The site on the bacterial cell division protein ZapC poses a mixed chemical problem: strands and helices lie side by side, with hydrophobic side chains scattered among acidic and other polar ones, and a nanobody has to accommodate them all. Every structure here is predicted, and every effect on binding is computed from those models rather than measured.

The target sequence is: MLTPSEQWTWHYCPQKDRLLLEIDDQLQFCSDLSGANLHSRIQQQPFSLEEAESYWRFHDALLPVISDDALRLELTLHALANRYRQLSAHKSWYFATQRSQDSGLYQLVQLQGKDTITALVVASDLECVECLLLEAGESLAGKLLARSTVIRVLRNRATPIEQDVNLARTA

The starting nanobody is: EVQLVESGGGLVQPGRSLTLSCAASGSLSDGSVLGWYRQAPGKQRELVAAIVLSFFKYADSVKGRFTISRDNAKNSIYLQMNSLRPEDTALYYCARGPGVSSTEIYWGQGTQVTVSS

Folding the sequences together gives this model.
Amino acid sequence: MLTPSEQWTWHYCPQKDRLLLEIDDQLQFCSDLSGANLHSRIQQQPFSLEEAESYWRFHDALLPVISDDALRLELTLHALANRYRQLSAHKSWYFATQRSQDSGLYQLVQLQGKDTITALVVASDLECVECLLLEAGESLAGKLLARSTVIRVLRNRATPIEQDVNLARTA
Amino acid sequence: EVQLVESGGGLVQPGRSLTLSCAASGSLSDGSVLGWYRQAPGKQRELVAAIVLSFFKYADSVKGRFTISRDNAKNSIYLQMNSLRPEDTALYYCARGPGVSSTEIYWGQGTQVTVSS
């Protein structure tokens, strides 16, 4: 299991056209953010204390639903990378309107396309949430949406998942 | 059974570039580790570069010069080798590690890269 470090460094790589996280001298994480999707093409951004806290909160939110350690790490880092994403228009038409409930950062939600898709809220504002898809599925129109895609939707598209009784955290 | 076929090796001058390709008979989208290894005469096989999910790993000796990439539509992985040096001379192997489809590691036959004046 990787532990966040201030030596972890974000940078934009022109060759890959992607925001990368340098984890150590040999290991890189490649996000899904192209230069067009970034609000800034940062040259070198060390991991902050706030990012380290968010890393663990995203990681912990995924524990109940993602048992594979490598996939959980990847999804955690995709969630964290979203802080560098340029804000875009919502795509609420991908999913059915549902009864609106409060959902927020670090919560698991369901989105209702042709498939019911589980997602993690990775950003939130008054009108919208940004949802990292934890599984692939089809939108209402049948568009295939990939795992790890971040989709911005109005709050009435995301229904919090009840996470009540399985509390394996007591130890 | 997965088969891996490398191509693109050859003789090149120092400082030049070469791209290796590896075609797979099965899907590359199963979460398995995909990689390039090399073996120079008299040495053990060593990792050059690997992909798993969105993670990329490079040997120290090649980081900044070599780039591994994947094209799932073509079921292929690539190794772009820039600024080649004589010490990069080796037999290069494509490898596919354990994933959803299999618990075994599969190796290609190898393609020779020779960097010489």

At the start, the nanobody's CDR2 pairs backbone to backbone with target Q26, Q28 and C30 and leans on the helix carrying target E74. Each design is compared with the best so far, the reference. Residues not marked as the target's belong to the nanobody.

The first design changes L to K at position 53, which rests on target A70 and E74, and A to S at position 59, which grazes target Q26. This variant is predicted to bind much less tightly than the reference. It has no reliable placement on ZapC, perhaps because lysine replaces a useful nonpolar contact, though the substitutions cannot be separated.

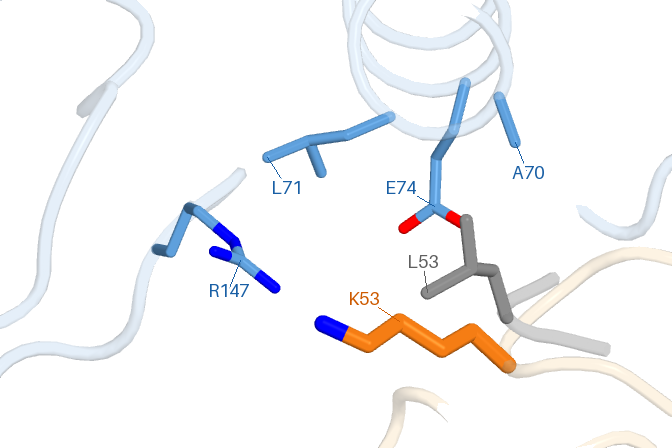
L to K at position 53 is overlaid on the reference pose, with the old side chain gray, the new one orange and target A70, L71, E74 and R147 blue. Each close-up shows one of several predicted models, with close polar atoms joined by dashes; a bond that most other predictions lack is treated as absent in the text.

Next, L to T at position 53, against the same helix, comes with Y to K at position 58, whose backbone pairs with target Q26. The pair appears highly detrimental to predicted binding. The pose is uncertain; threonine may cover the helix poorly, but losing the tyrosine could also matter.

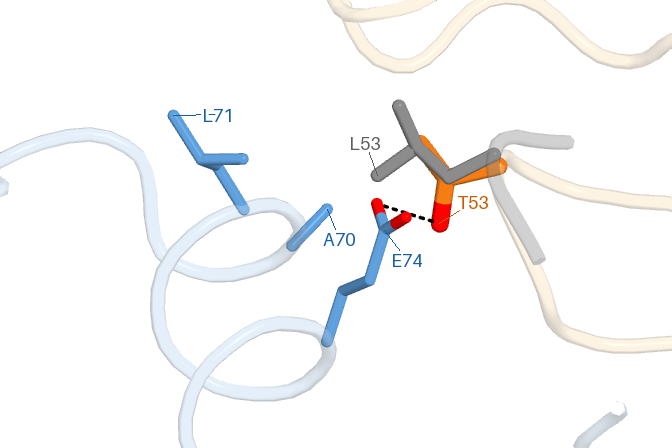
L to T at position 53 is shown beside target A70, L71 and E74.

F55 sits between strand and helix, among target I23, F29, L73, E74 and L77, while F56 lies on target C30 and pairs with the backbone of target Q28. The sequence containing F to L at position 55 and F to Y at position 56 is predicted to bind far more loosely. No convincing complex emerges, possibly because leucine underfills the space the ring occupies.

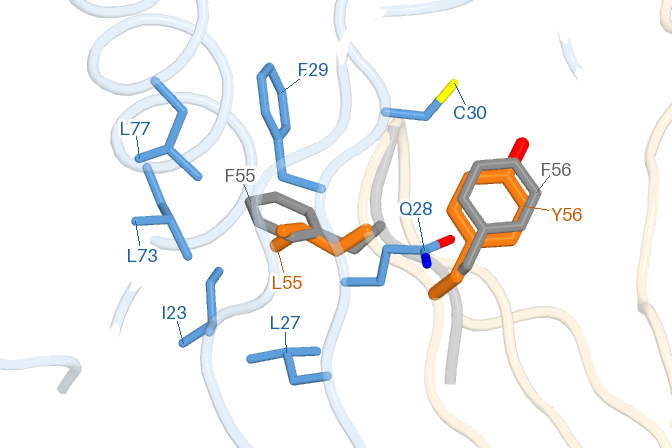
F to L at position 55 and F to Y at position 56 are shown with target I23, F29, C30, L73 and L77.

In CDR1, G to L at position 31 replaces a residue with no consistent target contact. In modelled binding, this makes the nanobody far superior to the reference. Leucine meets target D68, and L53 gains target L71, although S54 loses its packing against target E74. The added side chain probably extends the buried surface at the start of the helix. This design becomes the reference.

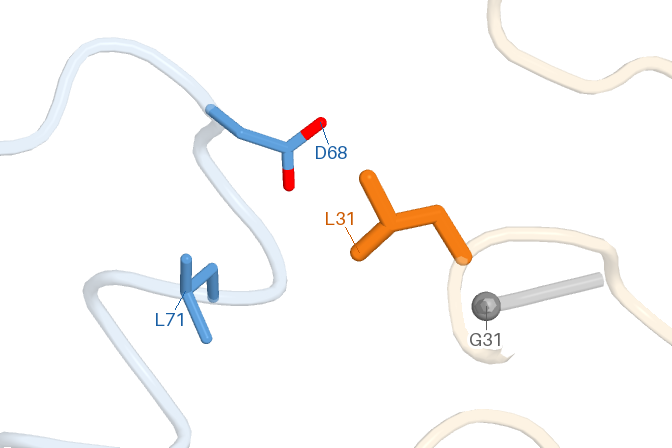
G to L at position 31 is shown with target D68 and L71.

K to L at position 57, which lies against target Q26, is paired with I to L at position 105, off the interface in CDR3. Predicted binding is, tentatively, unchanged. L57 reaches target L27 as well as Q26, while L105 stays out of contact, so the extra packing seems to add little here. Neither is kept.

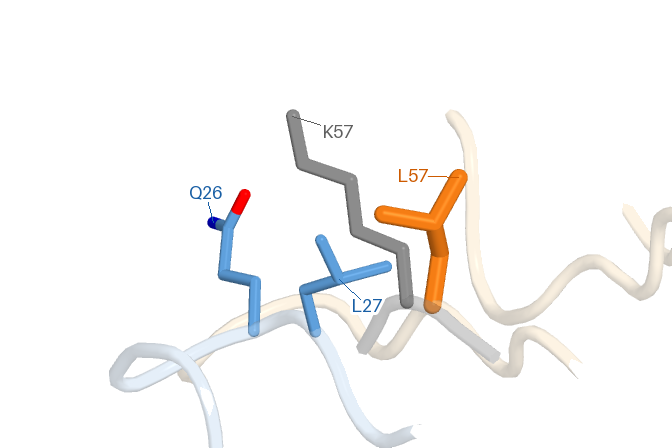
K to L at position 57 is shown with target Q26 and L27.

Another design changes S to D at both position 32 and position 101, neither in steady contact with ZapC. The computed call on binding is favorable. Neither aspartate engages the target consistently, so the contacts do not explain the gain. Both pass into the reference.

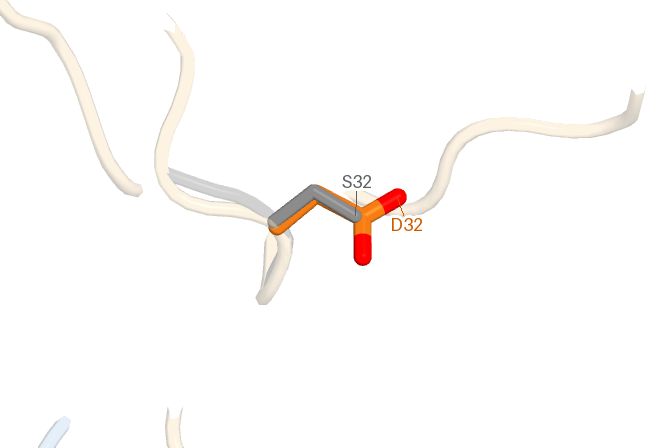
S to D at position 32 is shown, with no target residue near enough to draw.

L to Y at position 53, now touching target A70, L71 and E74, accompanies F to Y at position 55 in the hydrophobic pocket. This variant is expected to bind far less tightly. The model cannot place it with confidence; extra bulk on the helix or a buried hydroxyl in the pocket could be responsible.

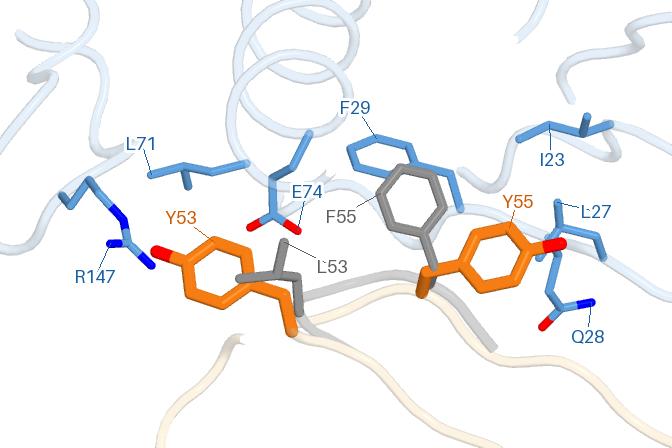
L to Y at position 53 and F to Y at position 55 are overlaid on the reference pose near target I23, F29, L71 and E74.

S54 touches target F29 and hydrogen bonds to target C30 and E74, and F56 lies over target Q28 and C30. Changing S to G at position 54 and F to S at position 56 appears strongly detrimental to modelled binding. The backbone hydrogen bonds survive, but the side-chain contacts vanish, suggesting that strand pairing alone is insufficient.

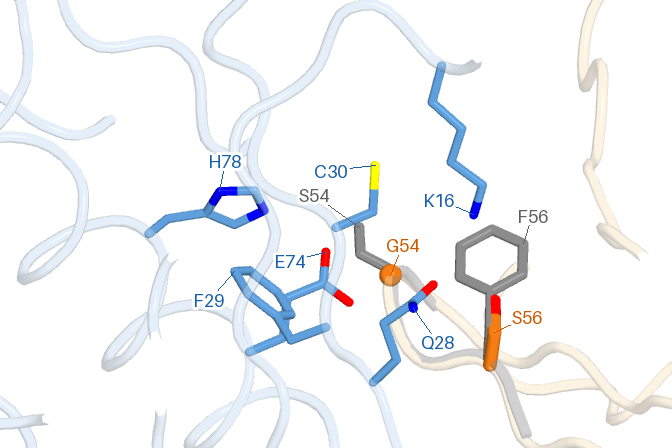
S to G at position 54 and F to S at position 56 are shown with target Q28, F29, C30, E74 and H78.

F to K at position 55 replaces only the ring in the pocket. This sequence is expected to bind much more loosely. It has no dependable pose, as one might anticipate from putting a charge among leucine, isoleucine and phenylalanine side chains.

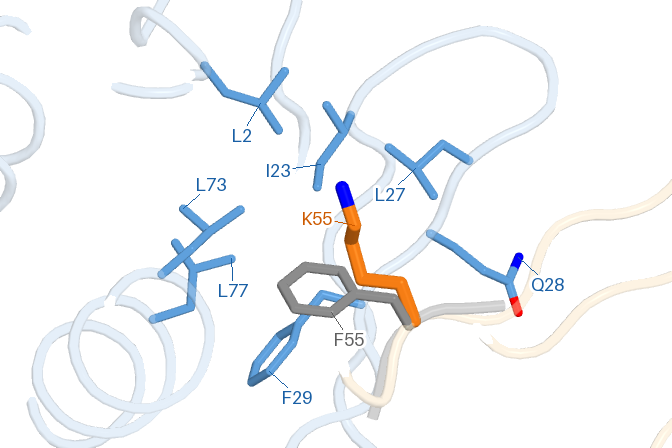
F to K at position 55 is overlaid on the reference pose among target I23, L27, F29, L73 and L77.

L to R at position 53, on the helix, joins Y to N at position 58, beside target Q26. For predicted binding, the result is far inferior to the reference. Arginine forms a salt bridge with target E74 but gives up target A70 and L71, while N58 keeps the backbone bond. S54 gains contacts with target E74 and H78, and F56 with target K16, yet these apparently cannot make up for the lost leucine and tyrosine.

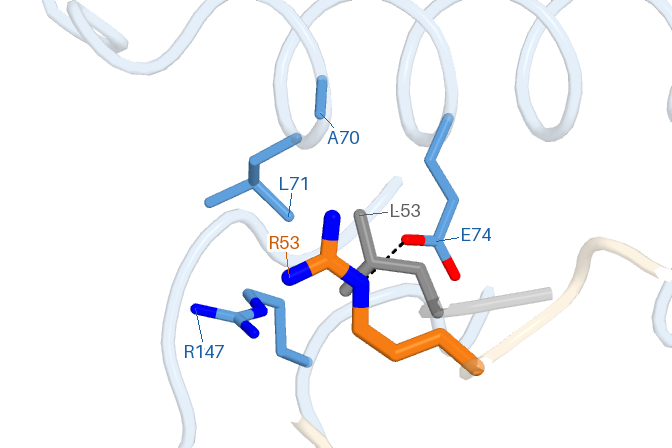
L to R at position 53 is shown with target A70, L71, E74 and R147.

In the current reference, L31 only brushes target D68 and L71, and V100 grazes target D68. After L to R at position 31 and V to R at position 100, predicted binding is tentatively reduced. R31 forms a salt bridge with target D68, and R100 finds no steady partner. An exposed ion pair may not repay the cost of shedding water.

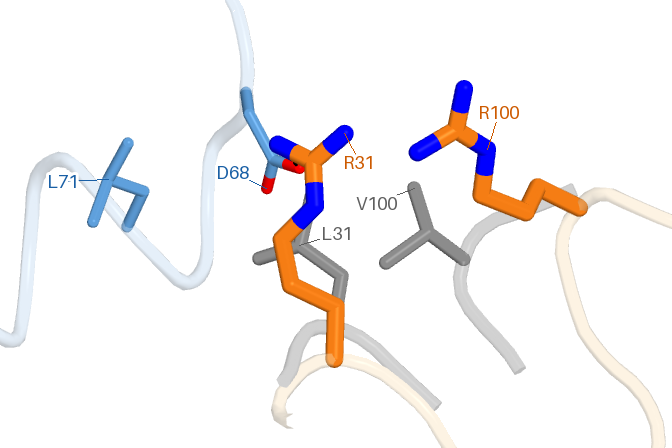
L to R at position 31 and V to R at position 100 are shown with target D68 and L71.

D to G at position 101 removes a side chain with no stable target contact. The computed call is neutral. Glycine makes no steady contact either, hinting that the earlier gain does not depend on this aspartate. The reference keeps D101.

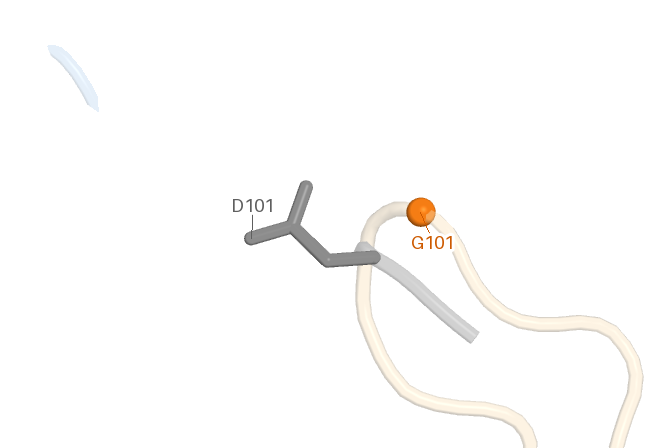
D to G at position 101 is shown, with no target residue within drawing range.

K to L at position 57, against target Q26, returns with G to K at position 97, a CDR3 residue off the interface. This variant is predicted to bind more tightly than the reference. L57 again adds target L27, S54 picks up a hydrogen bond to target H78, and K97 has no steady contact. Since L57 was part of a neutral pair earlier, K97 may help indirectly, but the background also differs. Both are carried forward.

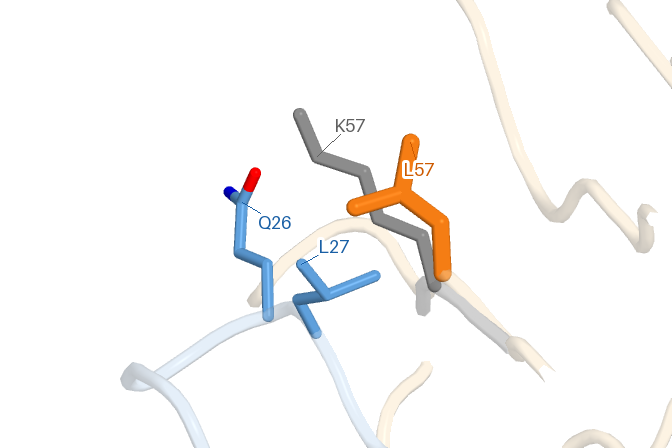
K to L at position 57 is shown beside target Q26 and L27.

L to I at position 53, on the helix, comes with S to G at position 54, whose hydroxyl bonds to target E74 and H78. Together they appear very detrimental to predicted binding. The pose is unresolved; altered branching, the missing hydroxyl or a floppier loop could each contribute.

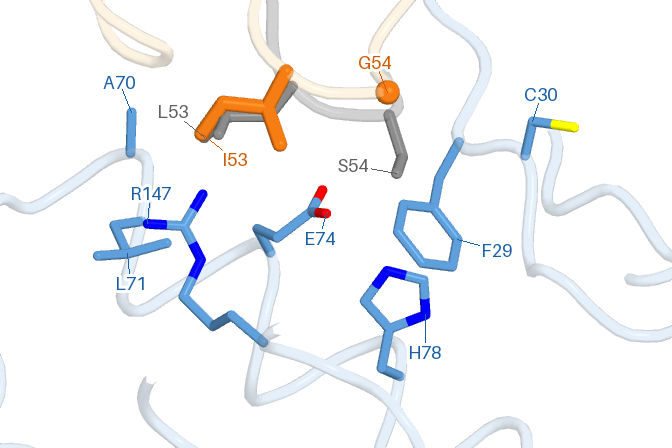
L to I at position 53 and S to G at position 54 are overlaid on the reference pose near target A70, L71, E74 and H78.

S to Q at position 54 replaces that same serine, and F to Y at position 55 alters the pocket ring, which now also touches target L27. This sequence is predicted to bind far more loosely. No trustworthy arrangement results, possibly because these snug positions cannot take larger polar groups.

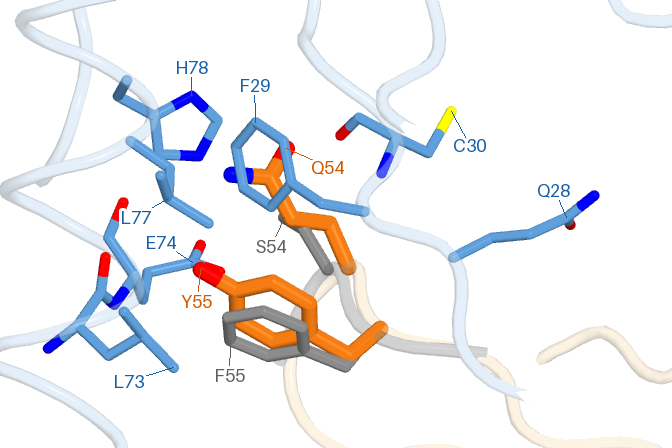
S to Q at position 54 and F to Y at position 55 are overlaid on the reference pose near target F29, L73, E74, L77 and H78.

F to K at position 55 recurs, removing the pocket ring from the updated reference. In computed binding it is again far inferior. The nanobody has no settled placement, so the gains elsewhere seem unable to rescue a charge here.

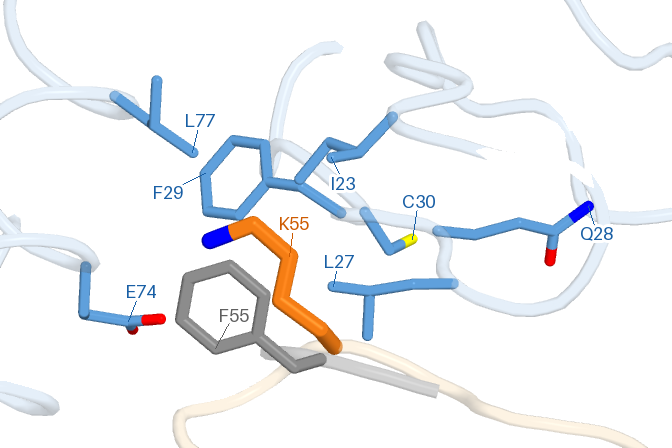
F to K at position 55 is overlaid on the reference pose among target I23, L27, F29, E74 and L77.

F to S at position 55 swaps the same ring for a small polar group. Predicted binding is, tentatively, much reduced. Serine hydrogen bonds to target E74, but the hydrophobic contacts disappear and S54 loses its bond to target H78. New polar bonds apparently cannot compensate for an empty pocket.

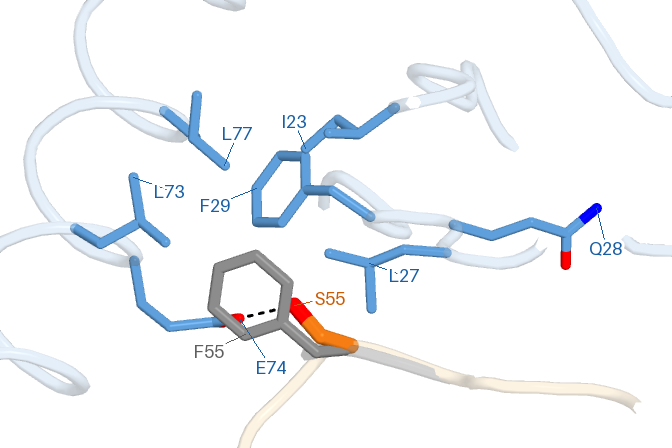
F to S at position 55 is shown with target I23, L27, F29, L73, E74 and L77.

The best design overall carries L31, D32, L57, K97 and D101, and is predicted to bind far better than the start, with a confidently modelled interface.

Its sequence is: EVQLVESGGGLVQPGRSLTLSCAASGSLSDLDVLGWYRQAPGKQRELVAAIVLSFFLYADSVKGRFTISRDNAKNSIYLQMNSLRPEDTALYYCARKPGVDSTEIYWGQGTQVTVSS

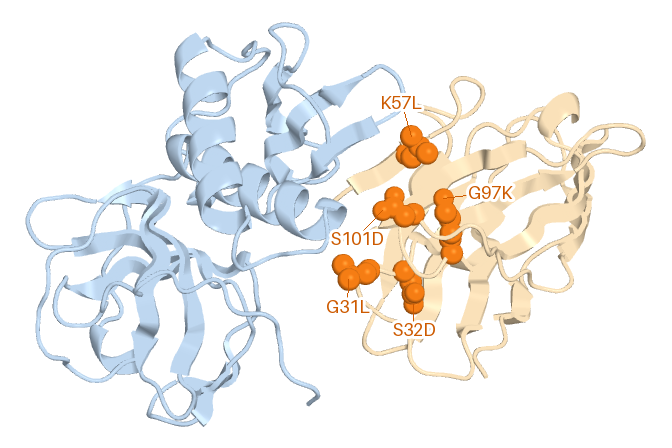
The whole final complex shows ZapC in pale blue and the nanobody in pale orange, with side chains that differ from the start as orange spheres.

The predictions favor a binder whose CDR2 carries the interface, pairing with the ZapC strand through the backbone of positions 54, 56 and 58. They favor phenylalanine at 55 in the hydrophobic pocket and, on the less direct evidence of paired substitutions, leucine at 53 on the helix, a small hydrogen-bonding serine at 54 and phenylalanine at 56. At the rim, leucine is preferred to glycine at 31 and is accommodated at 57, while D30 and K63 form salt bridges with target R147 and E22, respectively. What the predictions disfavor is charging or emptying the pocket, reshaping the side chains next to it, or trading nonpolar contact for salt bridges to the target's acidic residues.